The starting design was a 120-residue nanobody modelled against large ribosomal subunit protein bL21. None of the binders described here was made or assayed; all structures and binding effects were computed.

Target sequence: MYAVFQSGGKQHRVAEGQTVRLEKIEVAPGESVEFGDILMVSNGEDVKIGTPFVSGGKVTAEVVTHGRGEKVKIVKFRRRKHSRTQMGHRQWFTEVKITGISA

Starting design: QVQLQESGGGLVQAGGSLRLSCAASGSDSEVEAWGWYRQAPGKQRELVAHSLFLGITYYADSVKGRFTISRDNAKNTVYLQMNSLKPEDTAVYYCNAYVFDARGRLHQYWGQGTQVTVSS

Folding the sequences together gives this model.
Amino acid sequence: MYAVFQSGGKQHRVAEGQTVRLEKIEVAPGESVEFGDILMVSNGEDVKIGTPFVSGGKVTAEVVTHGRGEKVKIVKFRRRKHSRTQMGHRQWFTEVKITGISA
Amino acid sequence: QVQLQESGGGLVQAGGSLRLSCAASGSDSEVEAWGWYRQAPGKQRELVAHSLFLGITYYADSVKGRFTISRDNAKNTVYLQMNSLKPEDTAVYYCNAYVFDARGRLHQYWGQGTQVTVSS
């Protein structure tokens, strides 16, 4: 089973048993989470497309861990020649293992 | 507007090989899922193969071991390598693609088809 689901305003391509990083979810490691915003589901033979979401589509996952990503550098060009402003940002993520895909 | 263009069809003798290609134009995004379908005279269109991300592929039982689907995401192109062709493989072959638009909605597109004829 293969799915594309929406979480945190982003689309995620997944198969069962895969580990993926998502936007922060307030669920403790070891706990389960369910996603219902399924844009596409396929067993390979059949492809189901949502309008916008697949009716009865579900992706289940177990939270593995939470963490912070690498710093993102933001470069701002200033008109006063030769100067640049750099800022570092770190985004929290939730890593999950996909335990089931159904539609 | 996404457009699909097939190529590589033609006439070939039984036991021969052909490689079909299909390129997508007009898309900013990679194609989410590729498919090859075929329609023989007097029959319904049937699925031949799918190529998804994560190395996931599907083949109809009638073509397993003889046909190979592959994709080049950088060129937005899918291929169908057809080996050990049989007269039963004679059909119009259609390329199919699922592509996200800028709003995140998934749309299906079809090519015009390319004729494959396998003579005995």
């Amino acid at each position: 089973m293969y799915a594309v689901f929406q979480s945190g305003g982003k689309q995620h391509r997944v198969a069962e048993g895969q580990t993926v990083r998502l936007e922060k979810i307030e669920v403790a490691p070891g706990e389960s989470v369910e996603f219902g915003d399924i844009l596409m589901v396929s067993n390979g033979e059949d492809v189901k497309i949502g309008t916008p979401f697949v009716s009865g589509g579900k992706v289940t996952a177990e939270v593995v861990t939470h963490g912070r990503g690498e710093k993102v550098k933001i470069v701002k060009f200033r008109r006063r020649k030769h100067s640049r402003t750099q800022m570092g940002h770190r985004q929290w993520f939730t890593e999950v293992k996909i335990t089931g895909i159904s539609a | 507007q996404v457009q699909l263009q097939e190529s590589g069809g033609g006439l070939v003798q039984a036991g021969g090989s052909l490689r079909l290609s299909c390129a997508a134009s007009g898309s900013d995004s990679e194609v989410e899922a590729w498919g090859w379908y075929r329609q023989a005279p007097g029959k319904q269109r049937e699925l031949v193969a799918h190529s998804l991300f994560l190395g996931i592929t599907y083949y109809a039982d009638s073509v397993k071991g003889r046909f190979t689907i592959s994709r080049d995401n950088a060129k937005n192109t899918v291929y169908l390598q057809m080996n050990s062709l049989k007269p039963e493989d004679t059909a119009v072959y259609y390329c199919n693609a699922y592509v996200f638009d800028a709003r995140g909605r998934l749309h299906q597109y079809w090519g015009q088809g390319t004729q494959v004829t396998v003579s005995s």

Residues were numbered sequentially along each chain, not by an antibody scheme. The nanobody lay across the target's strands and an adjoining loop. In CDR1, Glu32 formed a salt bridge with target Arg13 and a hydrogen bond to target Tyr2, around which CDR2 residues Leu52, Phe53, Leu54 and Ile56 gathered. Binder Leu47, His50 and Tyr58 met the target loop at Gly44 and Glu45. In CDR3, Tyr98, Phe100 and Leu106 covered a largely hydrophobic surface that included target Val4, Leu39, Met40, Val47 and Ile49. Each variant carried one swap in the best binder so far, termed the baseline.

## Variant 1: position 54

Swapping leucine 54 to glycine appeared to leave predicted affinity far lower. The leucine had rested against target Tyr2, Arg13, Val14 and Gln18, and the variant could not be placed reliably on the target. Glycine has no side chain and loosens the backbone, either of which may have contributed.

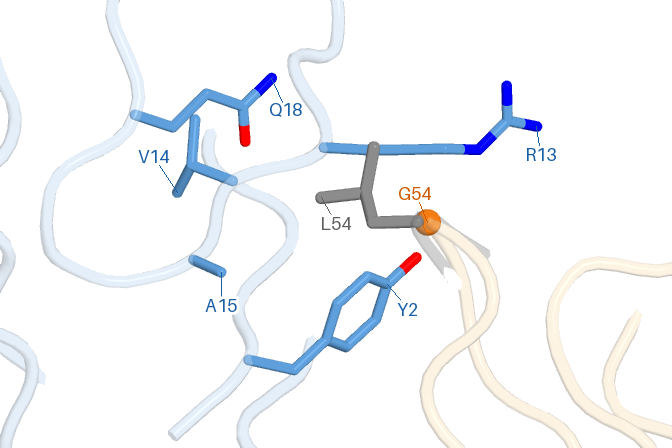
Leucine 54 to glycine, overlaid on the earlier pose, with the old residue gray, the new one orange, and target Tyr2, Arg13, Val14 and Gln18 blue. These views use one predicted model apiece and draw its polar contacts as dashes; the description keeps to bonds found in a majority of the models.

## Variant 2: position 100

In predicted binding, the phenylalanine 100 to tyrosine variant was severely impaired. The original ring had contacted target Val4, Gln11 and Leu39, whereas the variant had no well-defined binding mode. The added hydroxyl may have been hard to accommodate in these mostly nonpolar surroundings.

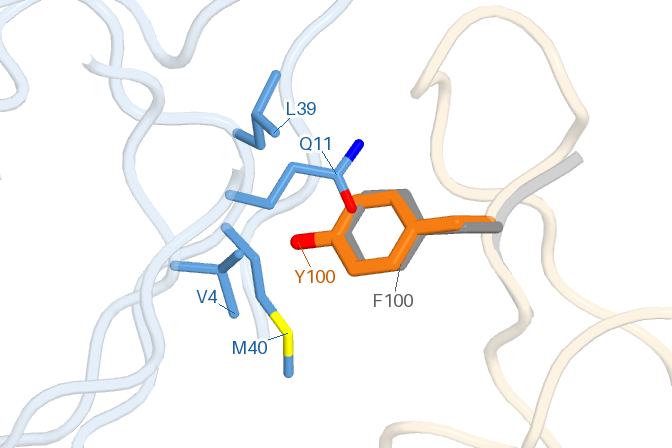
Phenylalanine 100 to tyrosine, overlaid on the earlier pose, with target Val4, Gln11, Leu39 and Met40.

## Variant 3: position 32

For the glutamate 32 to aspartate variant, computed affinity fell sharply relative to the baseline. Glutamate had touched target Val4 while bonding to Tyr2 and Arg13; aspartate gave no dependable complex. Because aspartate keeps the charge but is one methylene shorter, reach probably mattered.

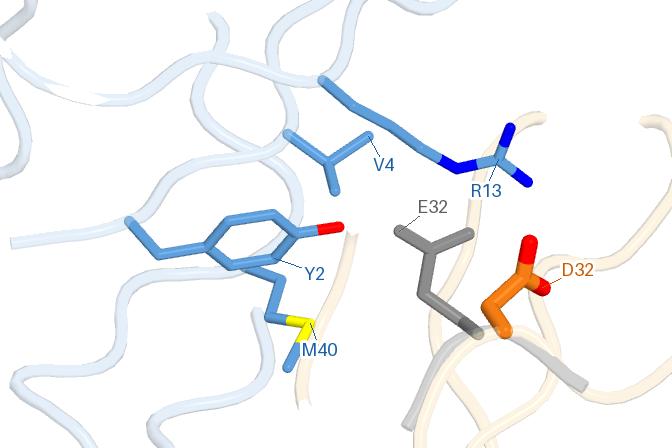
Glutamate 32 to aspartate, overlaid on the earlier pose, with target Tyr2, Val4, Arg13 and Met40.

## Variant 4: position 30

For the glutamate 30 to glutamine variant, the interface was predicted to bind much worse. Glu30 had only grazed target Arg13, and the variant's placement was uncertain, so direct contacts explained little. The negative charge may have attracted the arginine from a distance, which a neutral amide would not do.

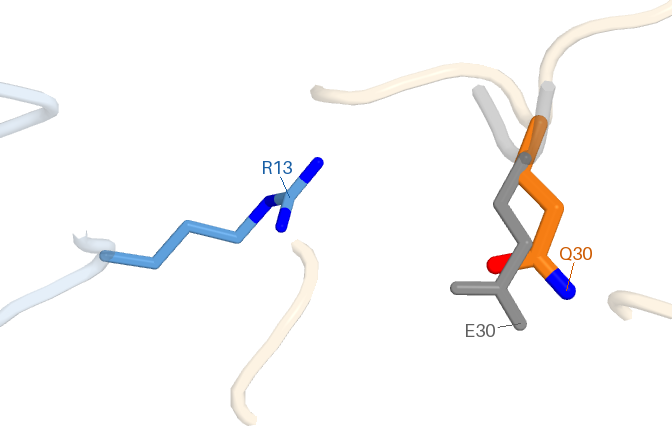
Glutamate 30 to glutamine beside target Arg13.

## Variant 5: position 58

Changing tyrosine 58 to leucine was expected to weaken the complex greatly. Tyrosine had lain against target Gly44 and Glu45, and no reliable arrangement emerged with leucine. A flat ring plausibly suited the exposed backbone at a glycine better than a shorter, branched side chain did.

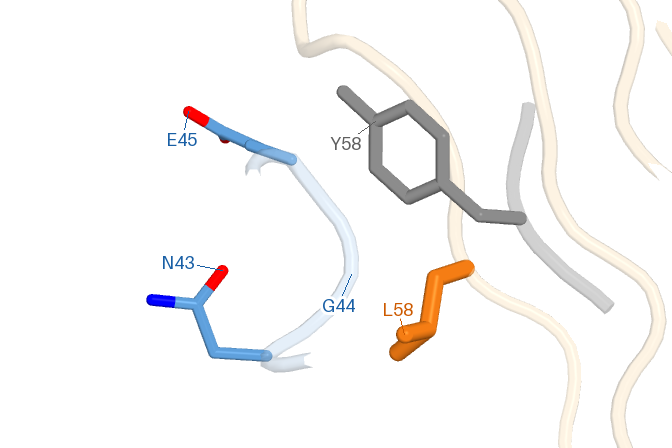
Tyrosine 58 to leucine beside target Asn43, Gly44 and Glu45.

## Variant 6: position 108

Against the baseline, glutamine 108 to glutamate raised predicted affinity. This CDR3 glutamine had made no persistent contact, and the glutamate only brushed target Ile49, so the contacts did not account for the gain. The swap was carried forward into a new baseline.

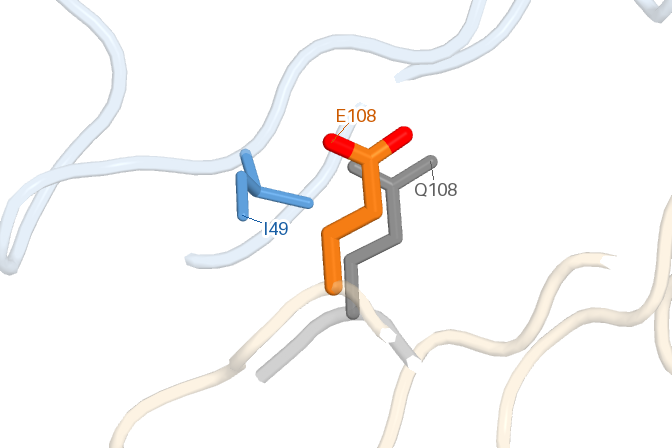
Glutamine 108 to glutamate near target Ile49.

## Variant 7: position 105

Swapping arginine 105 to phenylalanine appeared to leave modelled affinity higher. Arginine had contacted only target Pro52, whereas phenylalanine also reached target Leu39 and Phe53. Binder Glu32, Ala33 and Tyr98 gained contact with target Met40, although binder Tyr58 lost a hydrogen bond to target Glu45 and binder Phe100 left target Val4. An uncharged aromatic ring probably matched this hydrophobic patch better than a guanidinium group. Phe105 joined Glu108 in the baseline.

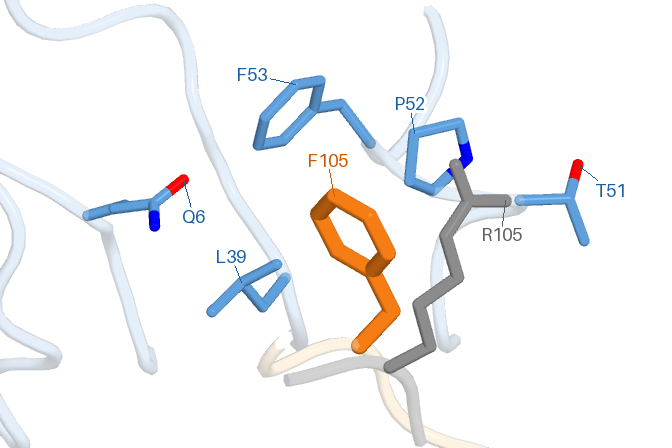
Arginine 105 to phenylalanine among target Gln6, Leu39, Thr51, Pro52 and Phe53.

## Variant 8: position 58

In computed binding, the tyrosine 58 to threonine variant was heavily impaired. Without the ring that had covered target Gly44 and Glu45, the binder had no clear position. As with leucine, the smaller side chain probably could not supply a comparable surface.

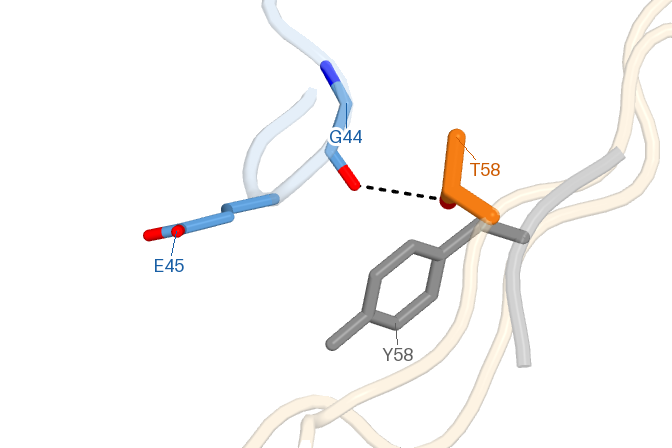
Tyrosine 58 to threonine beside target Gly44 and Glu45.

## Variant 9: position 52

For the leucine 52 to glutamine variant, predicted affinity dropped far below the baseline. Leucine had leaned on target Tyr2, and the glutamine complex was too uncertain to assign contacts. A polar amide was presumably a poor substitute for hydrocarbon against that ring.

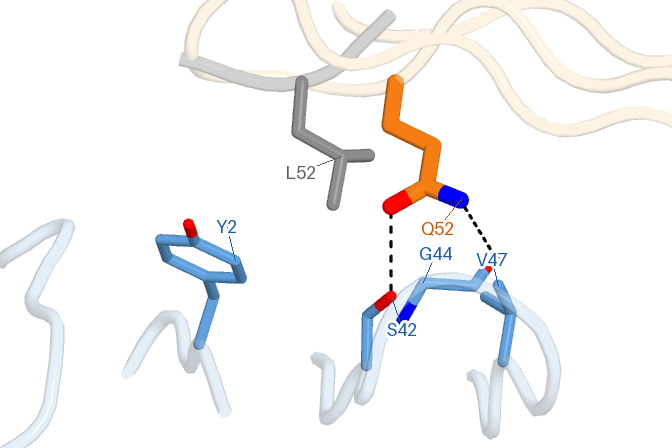
Leucine 52 to glutamine near target Tyr2, Ser42, Gly44 and Val47.

## Variant 10: position 53

For the phenylalanine 53 to aspartate variant, the modelled interface bound about as well as before. Both binder side chains contacted target Tyr2 and Arg13, and aspartate added a salt bridge to the arginine. However, binder Glu32 lost its hydrogen bond to target Tyr2 and its contacts with target Val4 and Met40. Gain and loss may have cancelled, and the swap was not retained.

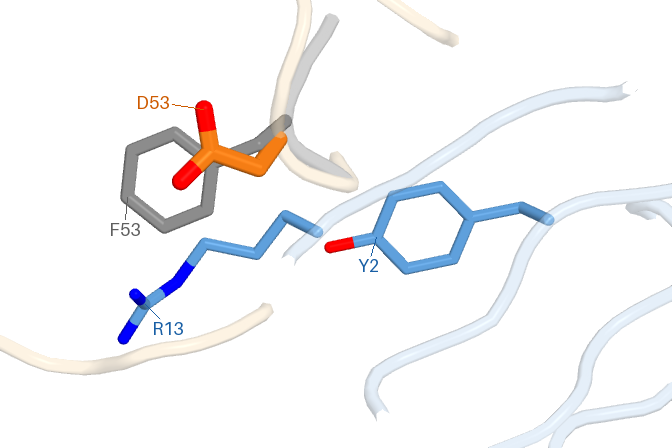
Binder phenylalanine 53 to aspartate beside target Tyr2 and Arg13.

## Variant 11: position 54

Changing leucine 54 to phenylalanine was expected to weaken the complex. The ring kept the baseline leucine's contacts with target Tyr2, Arg13 and Val14 and added Gln18, while binder Phe100 exchanged target Leu39 for Val4. Despite touching more of the target, the larger, rigid side chain may have fitted less comfortably.

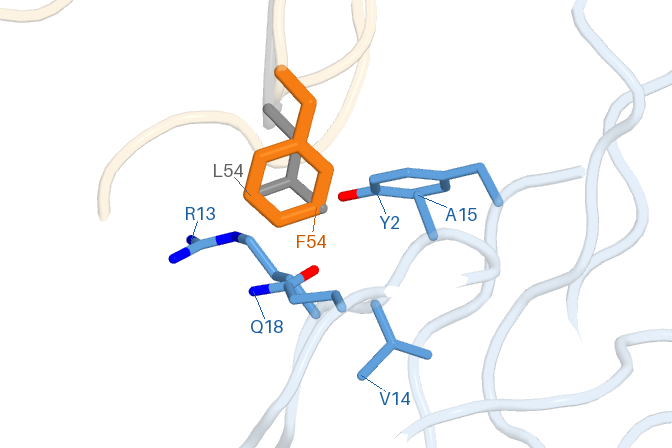
Leucine 54 to phenylalanine among target Tyr2, Arg13, Val14 and Gln18.

## Variant 12: position 52

Relative to the baseline, leucine 52 to asparagine greatly lowered computed affinity. Leucine had contacted target Tyr2, but asparagine yielded no trustworthy placement. Asparagine is close to leucine in size, so this result and that for glutamine pointed to polarity as the likely problem.

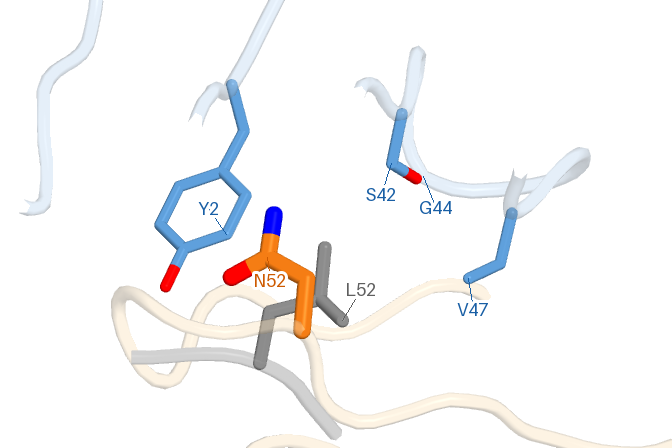
Leucine 52 to asparagine, overlaid on the earlier pose, with target Tyr2, Ser42, Gly44 and Val47.

## Variant 13: position 54

Swapping leucine 54 to methionine seemed to leave predicted affinity roughly where it was. Methionine kept contact with target Arg13 and Val14 but not Tyr2. Binder Phe53 gained target Ala3, Val4 and Met40, while binder Glu32 lost the latter two and its hydrogen bond to target Tyr2. A flexible hydrophobic chain of similar size apparently allowed compensating rearrangement. The baseline kept leucine.

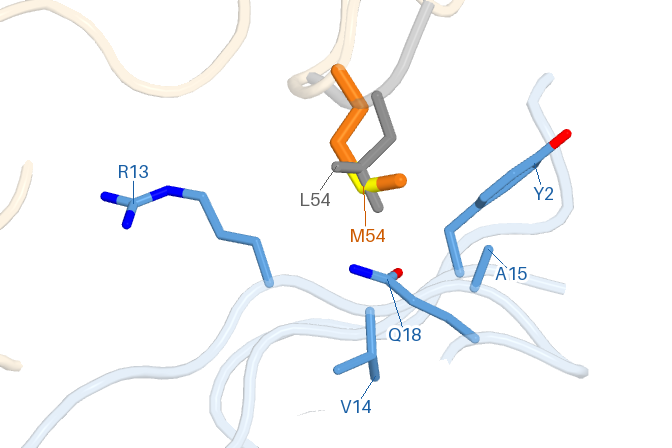
Leucine 54 to methionine among target Tyr2, Arg13, Val14 and Gln18.

## Variant 14: position 54

In modelled binding, the leucine 54 to glycine variant, now carrying Phe105 and Glu108, was strongly impaired. Glycine held none of leucine's contacts with target Tyr2, Arg13 and Val14, and binder Glu32, Ala33 and Tyr98 all lost target Met40. The leucine may therefore have helped seat the other loops as well as its own.

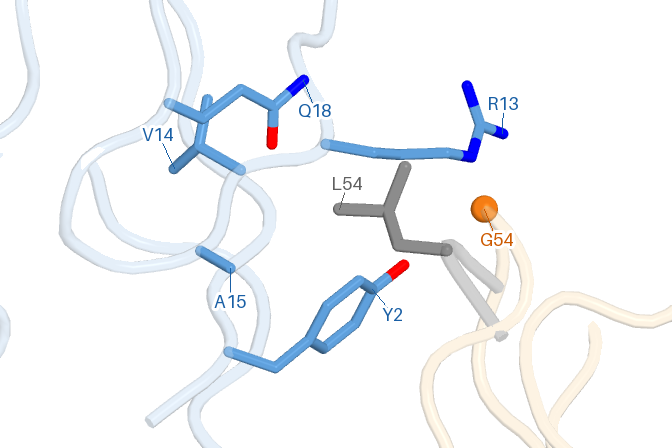
Leucine 54 to glycine near target Tyr2, Arg13, Val14 and Gln18.

## Variant 15: position 100

For the phenylalanine 100 to serine variant, expected affinity fell steeply from the baseline. The ring had lain against target Gln11 and Leu39, and the variant's orientation was unresolved. Serine was probably too small and polar to cover that surface.

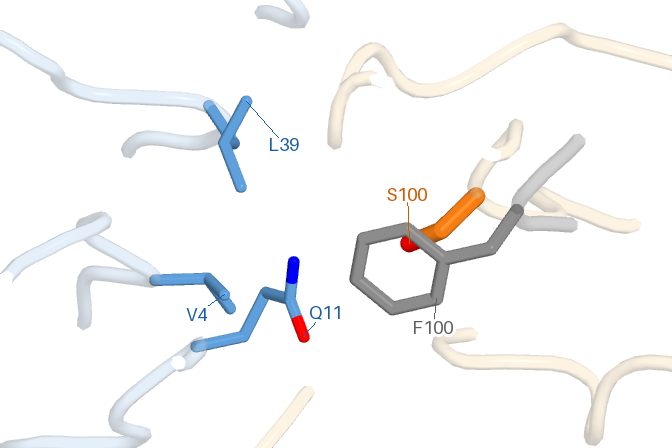
Phenylalanine 100 to serine, overlaid on the earlier pose, with target Val4, Gln11 and Leu39.

## Variant 16: position 107

For the histidine 107 to isoleucine variant, the interface was computed to bind far worse. Histidine had made marginal contact with target Ile49, and isoleucine made no lasting contact. Elsewhere, binder His50 lost a hydrogen bond to the backbone of target Glu45, and binder Tyr98 lost target Met40 and Val47. The effect was probably indirect, perhaps through the shape of CDR3.

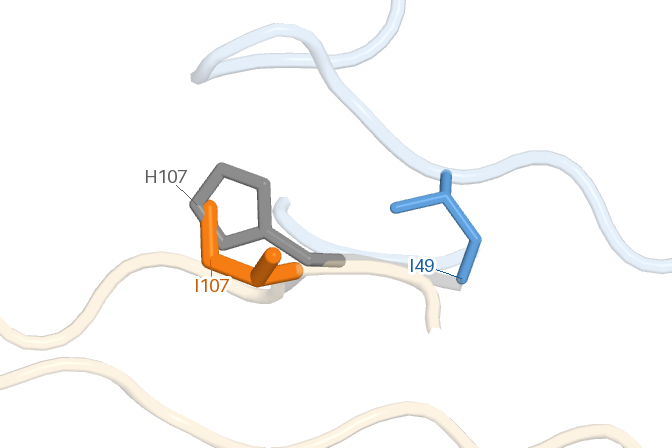
Histidine 107 to isoleucine near target Ile49.

## Variant 17: position 100

Changing phenylalanine 100 to threonine was expected to weaken the complex severely. Removing the ring from target Gln11 and Leu39 again left no convincing bound arrangement. Tyrosine, serine and threonine differ in size but share a hydroxyl, suggesting that the site preferred a fully nonpolar side chain, probably a large one.

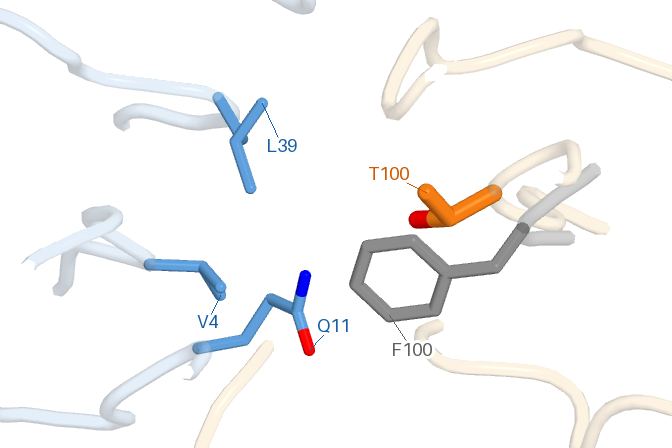
Phenylalanine 100 to threonine, overlaid on the earlier pose, with target Val4, Gln11 and Leu39.

## Final design and target preferences

The best design was variant 7, which combined glutamine 108 to glutamate with arginine 105 to phenylalanine. It was predicted to bind far better than the starting design, and its interface was modelled with moderate confidence.

Final design: QVQLQESGGGLVQAGGSLRLSCAASGSDSEVEAWGWYRQAPGKQRELVAHSLFLGITYYADSVKGRFTISRDNAKNTVYLQMNSLKPEDTAVYYCNAYVFDARGFLHEYWGQGTQVTVSS

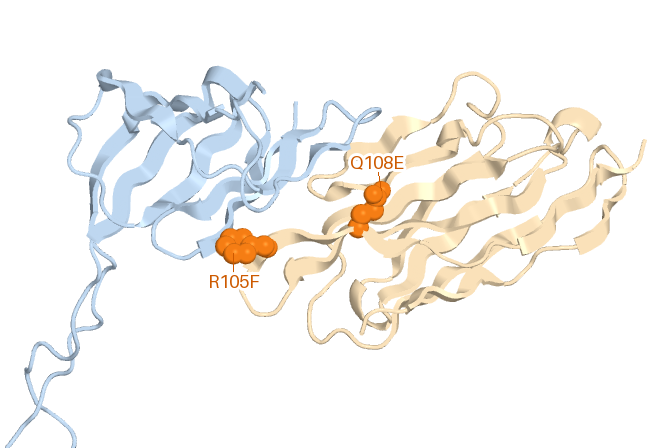
The final complex, with the target pale blue, the binder pale orange, and the side chains of binder Phe105 and Glu108 as orange spheres.

The predictions favored a binder that covered the target's hydrophobic surfaces and offered negative charge to its Arg13. Around target Tyr2 and Arg13, this meant the full reach of glutamate at 32, nonpolar leucine at 52, and a medium-sized hydrophobic residue, leucine or methionine, at 54. Binder position 53 accepted either phenylalanine or aspartate. Tyrosine was preferred at 58 against the target's Gly44 loop, and phenylalanine at both 100 and 105 around target Leu39, with Phe105 extending to target Pro52 and Phe53. Binder Glu30, His107 and Glu108 were also favored despite little direct contact.

The predictions argued against neutralizing Glu30, shortening Glu32, placing polar groups at 52 or 100, removing the ring at 58, and using glycine or phenylalanine at 54 or isoleucine at 107.